Scientist: The target is bacterial phosphopantetheine adenylyltransferase: MKRALTPGTFDPITSGHLDVITRAAQLVDEVVVAVAASPKKQPLFSLEERADLVCQATKHLSNVRVVPFDDLLVDFAEKMGATVVIKGLRAITDFEYEFQMTALNYQLNQALETLFIMSPPQYMYLSSSIVREIASLGGDVAQFVPECVNEALLKKFSA

The starting minibinder is: QKIRLNNFFIIRIPGSIIVMPYEEAKDLKKLSPEQKELARQILDKLQEMGMLSKEEVEEYKKQLQ

Co-folded model of the target and the binder:
Amino acid sequence: MKRALTPGTFDPITSGHLDVITRAAQLVDEVVVAVAASPKKQPLFSLEERADLVCQATKHLSNVRVVPFDDLLVDFAEKMGATVVIKGLRAITDFEYEFQMTALNYQLNQALETLFIMSPPQYMYLSSSIVREIASLGGDVAQFVPECVNEALLKKFSA
Amino acid sequence: QKIRLNNFFIIRIPGSIIVMPYEEAKDLKKLSPEQKELARQILDKLQEMGMLSKEEVEEYKKQLQ
Repeated sequence: MKRALTPGTFDPITSGHLDVITRAAQLVDEVVVAVAASPKKQPLFSLEERADLVCQATKHLSNVRVVPFDDLLVDFAEKMGATVVIKGLRAITDFEYEFQMTALNYQLNQALETLFIMSPPQYMYLSSSIVREIASLGGDVAQFVPECVNEALLKKFSA
Repeated sequence: QKIRLNNFFIIRIPGSIIVMPYEEAKDLKKLSPEQKELARQILDKLQEMGMLSKEEVEEYKKQLQ
């Protein structure tokens, strides 16, 4: 049994995130999408909303489950029996931060490796932050997010 | 524990694997121009951070030609 974690805040999950999760589901026996319970910034969506949107977006993937976490990532990986973290990298990603965090996680647990999947061209510039910004200004984000997320964003900003 | 990476451009560093999926065009194992530029930026950053040597970066960059 090869199990991977795909961690993130997912505020909200985007089509870029879904692409990474989908590719991860093809590479391992099970993917645990780990939703950060306590992000540093005030999220647009509650933890319950973020986890539910991820569940809806991934329900077609039979080997994916969604679990909130509030632990240090290496501790949660051990708890879940995961030996690999799968993350997306995009053109707008802070590579230095990501590589530094990966090196520290490896020092803390050398049994945990990280696989970075570089986004295909259509998702290289797509982030939750950009999606939230465009939607908050009345822009149409339907092409950038799962349908359930588009509906949730319309509700959030139509009030 | 074995992960199949057949359709990826691969950069290896301690504790991590960075993969870039090839374009889905049927006739090619190649990266788009945007992917190649991103790969070069990643390689330069890894060199700056001491995770790859200059020689290793040059070898990877040859593969991006």

Colleague: All the structures and binding outcomes here are computed, not measured.

Scientist: Tell me what I18V with I42V does to affinity for the target.

Colleague: It lowers predicted affinity sharply, so the starting design remains the current lead. Binder Ile18, in the second strand, and Ile42, in the first helix, both touch target Phe99 and Met118. Each valine is a carbon shorter and loses both contacts. That probably loosens the hydrophobic packing, though this mutant cannot apportion the blame.

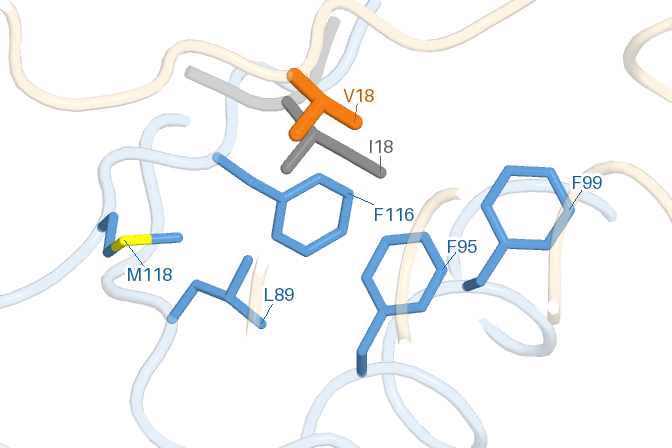
I18V near target Phe95, Phe99, Phe116 and Met118, with the old side chain gray, the new one orange and target residues blue. These views use one predicted model apiece and draw its polar contacts as dashes; the text counts only contacts that most of the models share.

Scientist: Is the M20V mutant going to bind the target worse?

Colleague: No, it is predicted to bind better, and becomes the current lead. Valine keeps this second-strand position against target Met118, which binder Pro21 now also reaches, while binder Ile18 shifts from target Phe99 to Phe95. Valine favors strands, so it may steady this one.

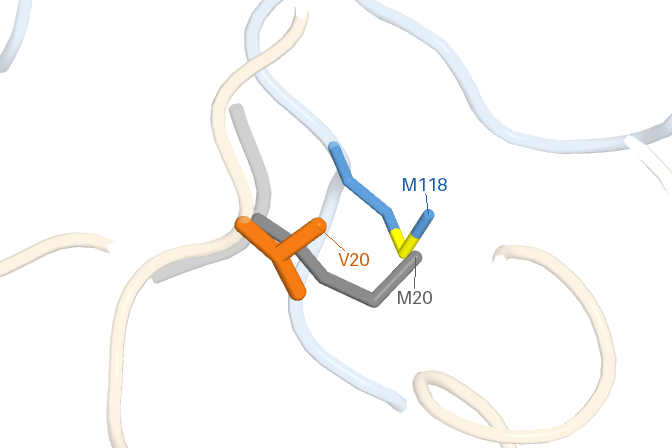
M20V beside target Met118.

Scientist: Is V20L a stronger or weaker binder than the current lead?

Colleague: Weaker, by prediction, so Val20 stays. Leucine still meets target Met118, but binder Ile18 swings back from target Phe95 to Phe99. Methionine and leucine are both longer than valine and lack its branch next to the backbone, so either size or branching could matter.

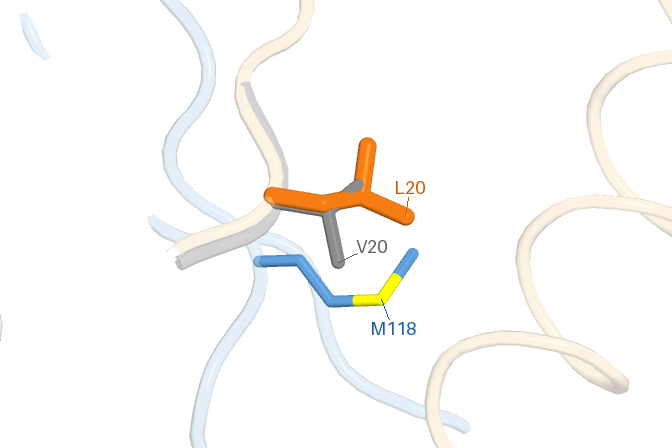
V20L beside target Met118.

Scientist: How should I3F with F8Y rank against the current lead?

Colleague: Above it in predicted binding, and both substitutions carry forward. In a binder loop, Phe3 keeps isoleucine's contacts with target Val28 and Val84 and trades Leu27 for Lys2. In the first strand, Phe8 rests on target Leu27, whereas Tyr8 only grazes it. The new ring at position 3 may cover its patch better, but neither substitution is tested alone.

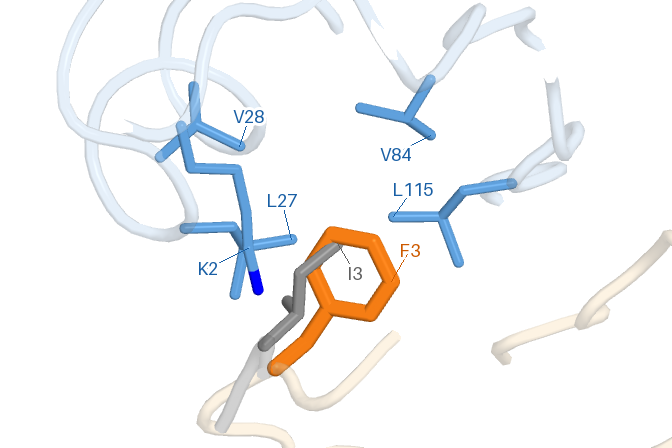
I3F among target Lys2, Leu27, Val28 and Val84.

Scientist: Predict the effect of I18V alone on complex formation.

Colleague: It is predicted to leave it about the same, so Ile18 stays. Valine keeps target Phe116 and exchanges Phe95 for Leu89 and Phe99. This suggests the earlier large loss involves I42V or the combination, although the surrounding sequence now differs.

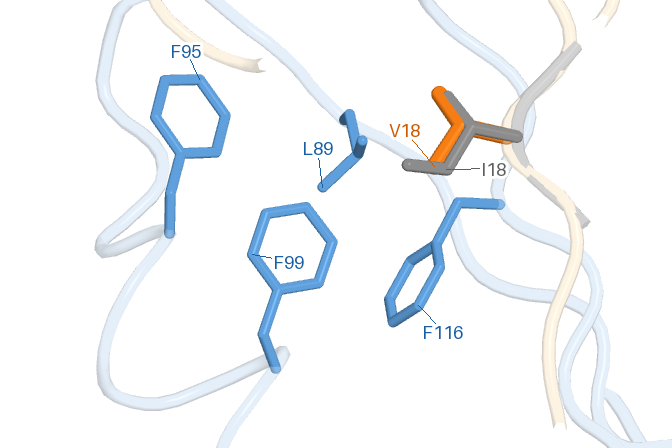
I18V among target Leu89, Phe95, Phe99 and Phe116.

Scientist: What does S16T do to affinity?

Colleague: Predicted affinity hardly moves, and the current lead stands. Binder Ser16, in the second strand, only brushes the target. Threonine's extra methyl group brings contact with target Phe99 and Phe116, but binder Phe3 loses target Val28.

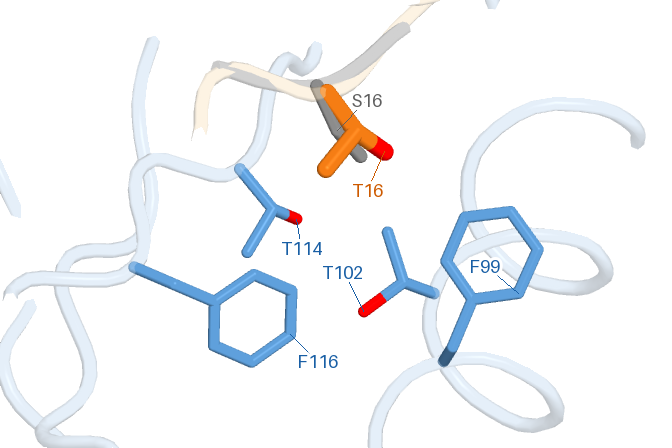
S16T near target Phe99, Thr102, Thr114 and Phe116.

Scientist: Is A25G going to bind worse?

Colleague: No, about equally in the prediction, and it is not kept. Neither residue in this binder loop makes lasting contact with the target, which probably explains the indifference.

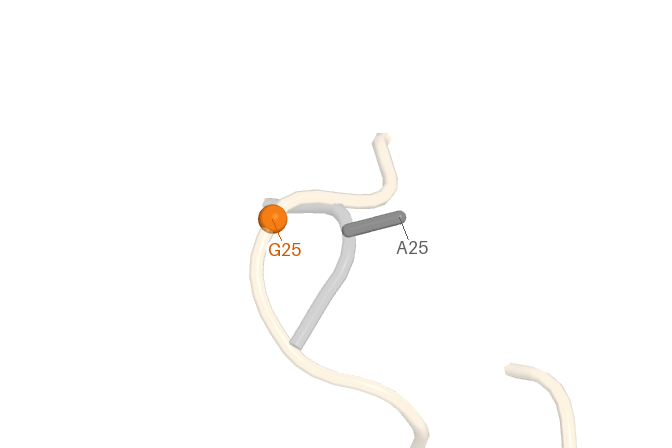
A25G, with no target residue close enough to draw.

Scientist: Is the S32W mutant stronger or weaker?

Colleague: Neither, its modelled binding is on par, so Ser32 stays. This loop position touches target Pro121 either way, and the much larger ring finds no additional partner.

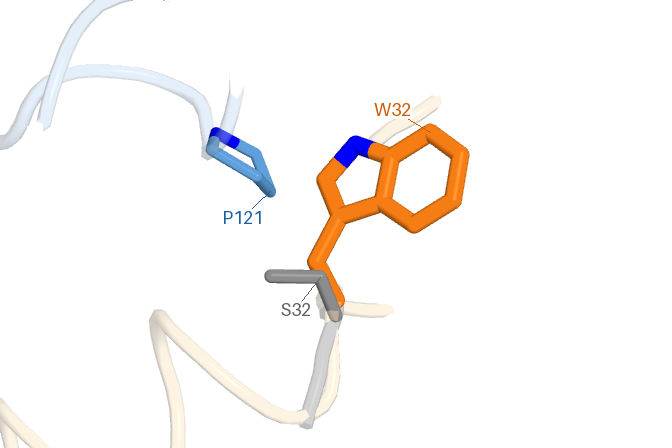
S32W beside target Pro121.

Scientist: Where does I17L with M51L rank?

Colleague: Level with the current lead in predicted binding, so neither is adopted. Like isoleucine, binder Leu17 lies against target Leu115 and makes second-strand backbone hydrogen bonds to Thr114 and Phe116. Binder Leu51, in a loop, keeps methionine's contact with target Phe99, though binder Leu46 loses its own. Similar hydrophobic residues seem acceptable at both positions.

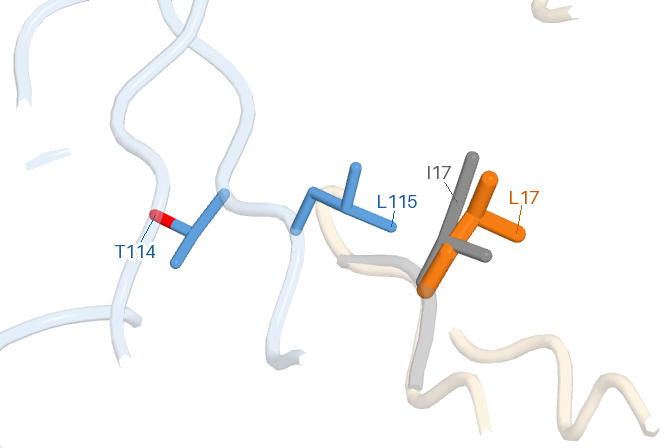
I17L beside target Thr114 and Leu115.

Scientist: Predict how R4P with S16P affects complex formation.

Colleague: It is predicted to be strongly disfavored, and both are dropped. Binder Pro4, in a loop, meets target Leu27 more fully than arginine does, while Pro16 only skims target Thr114. Hydrogen bonds vanish between binder Gly15 and target Thr114, and between binder Lys2 and target Lys2. Proline restricts the backbone and has no amide hydrogen, so either substitution could distort the binder where it pairs with the target.

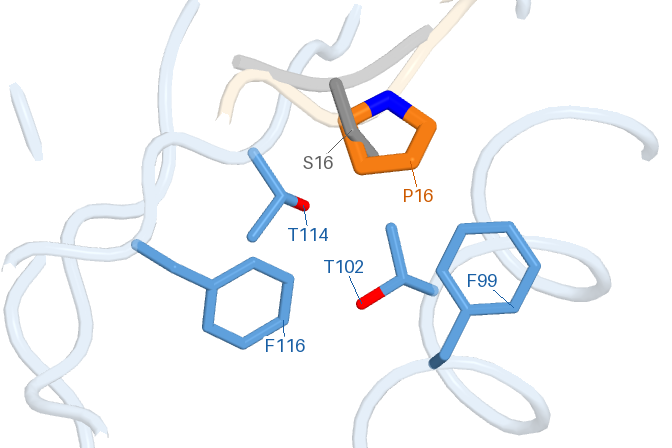
S16P near target Phe99, Thr102, Thr114 and Phe116.

Scientist: Tell me what I18V with V19I does to affinity.

Colleague: It lowers computed affinity, so the current lead stays. Binder Val18 makes the same contacts as it does alone. Ile19 keeps valine's second-strand contacts with target Leu115 and Ile117 and its backbone bonds to Phe116 and Met118. Since I18V alone is neutral, V19I or the pairing is implicated. Crowding is possible, but the contacts don't show a clear cause.

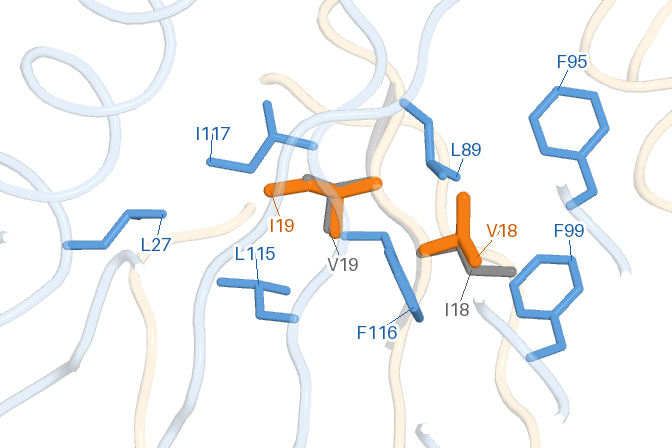
V19I and I18V near target Phe95, Phe99, Leu115, Phe116 and Ile117.

Scientist: Will G15F with V19Y bind worse?

Colleague: Yes, it is expected to, and neither is kept. Binder Phe15, in a loop, reaches target Ala103 and Tyr106 but loses glycine's backbone bond to Thr114, although binder Ser16 gains a hydrogen bond there. Tyr19 retains valine's contacts, while binder Phe3 leaves target Val28 and Val84. Added bulk at either position may displace neighboring parts of the binder.

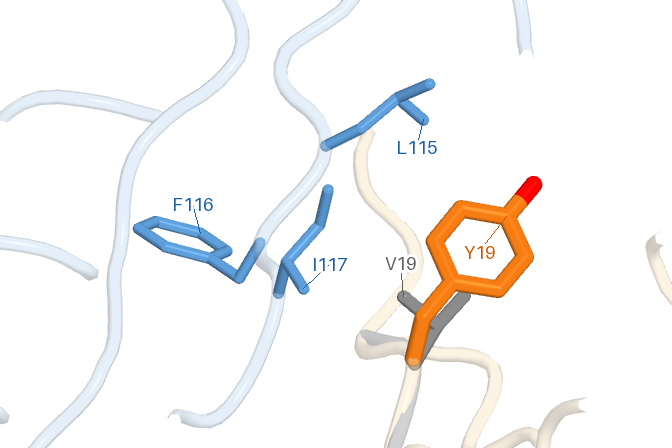
V19Y beside target Leu115, Phe116 and Ile117.

Scientist: Is I17L alone stronger or weaker?

Colleague: Neither, it is predicted to be about on par, so Ile17 remains. The contact with target Leu115 and the bonds to Thr114 and Phe116 persist, suggesting that the branch point matters little here.

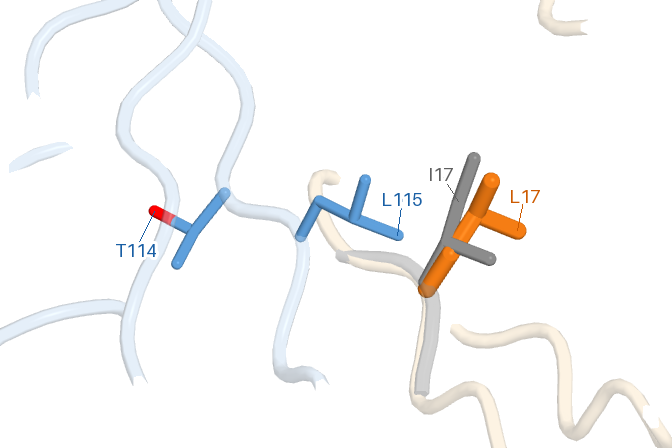
I17L beside target Thr114 and Leu115.

Scientist: How should S16I with I17R be ranked?

Colleague: Level in modelled binding, leaving the current lead in place. Binder Ile16 settles against target Phe99, Thr102 and Phe116, which serine hardly reaches. Arg17 gives up target Leu115 for a salt bridge with Glu113 and keeps the backbone bonds. Gains and losses may cancel, or the backbone may matter more than these side chains.

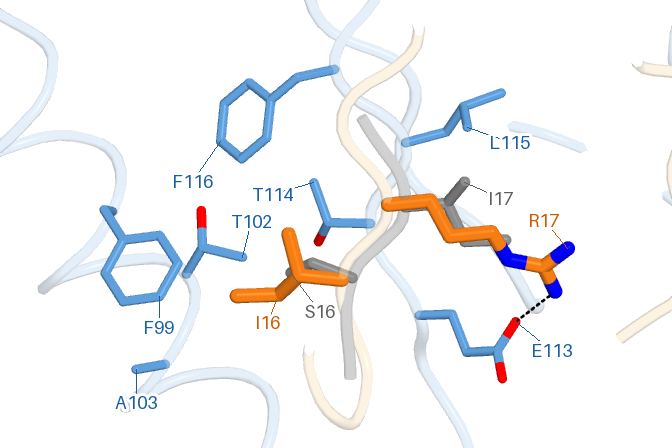
I17R and S16I near target Phe99, Thr102, Glu113, Leu115 and Phe116.

Scientist: What do you predict for complex formation with S32A?

Colleague: It should be essentially unaffected, so serine is retained. Alanine touches target Pro121 just as serine and tryptophan do, so this loop position seems not to need its hydroxyl.

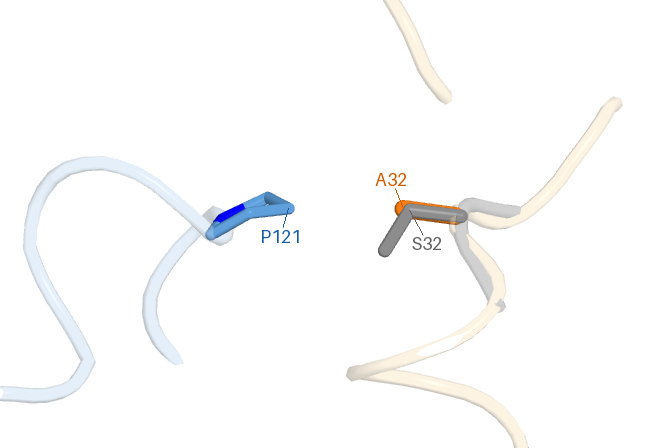
S32A beside target Pro121.

Scientist: What does Q35R do to affinity?

Colleague: It lowers predicted affinity, so Gln35 stays. From the binder's first helix, glutamine lies against target Met118, Pro121 and Met124. Arginine keeps Met118, touches Pro120 and bonds to the Ser119 backbone, but loses the other two contacts. It also comes close to target Arg23, so charge repulsion may add to the cost.

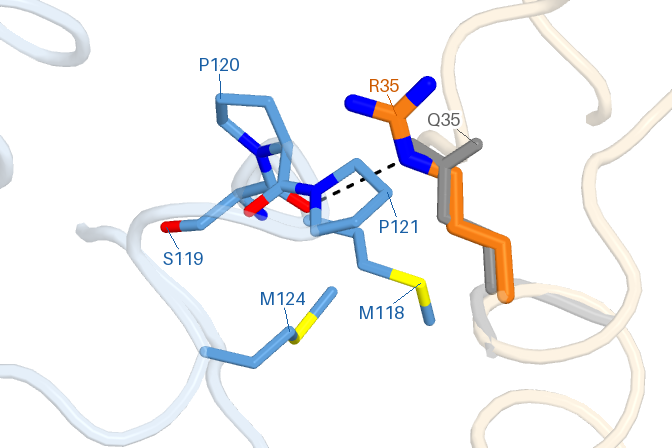
Q35R near target Met118, Ser119, Pro120, Pro121 and Met124.

Scientist: Which design is best overall?

Colleague: The one carrying I3F, F8Y and M20V, which is predicted to bind far better than the start, with a confidently modelled interface: QKFRLNNYFIIRIPGSIIVVPYEEAKDLKKLSPEQKELARQILDKLQEMGMLSKEEVEEYKKQLQ

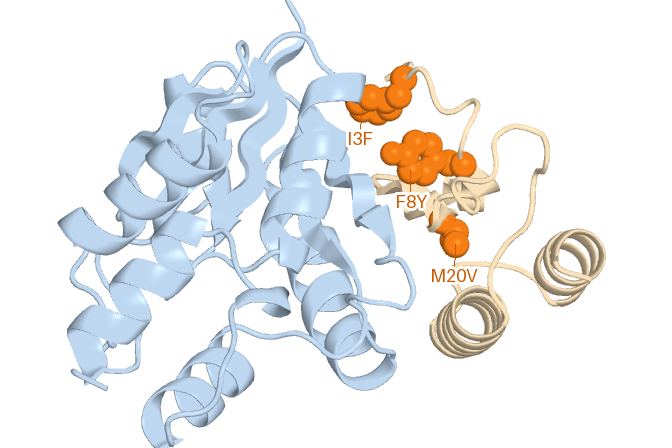
The final complex, with the target pale blue, the binder pale orange and side chains that differ from the start as orange spheres.

Scientist: What does this target want from a binder?

Colleague: The predictions favor backbone pairing through binder Gly15, Ile17 and Val19 with target Thr114, Phe116 and Met118. Along that strand they favor compact valine at position 20, and probably at 19, while positions 16 to 18 tolerate some variety. Beside it, binder Ile18, Leu38, Ile42, Leu46, Met49 and Met51 cover the hydrophobic surface around target Phe95, Phe99 and Met118, and binder Lys45 pairs with target Glu96. Phe3 and Tyr8 are favored as a pair, with Phe3 making the closer contact.

They disfavor arginine at binder position 35, near target Arg23, and several paired changes: shortening both 18 and 42, placing prolines at 4 and 16, and putting aromatic rings at 15 and 19. The substitutions at loop positions 25 and 32 make little predicted difference.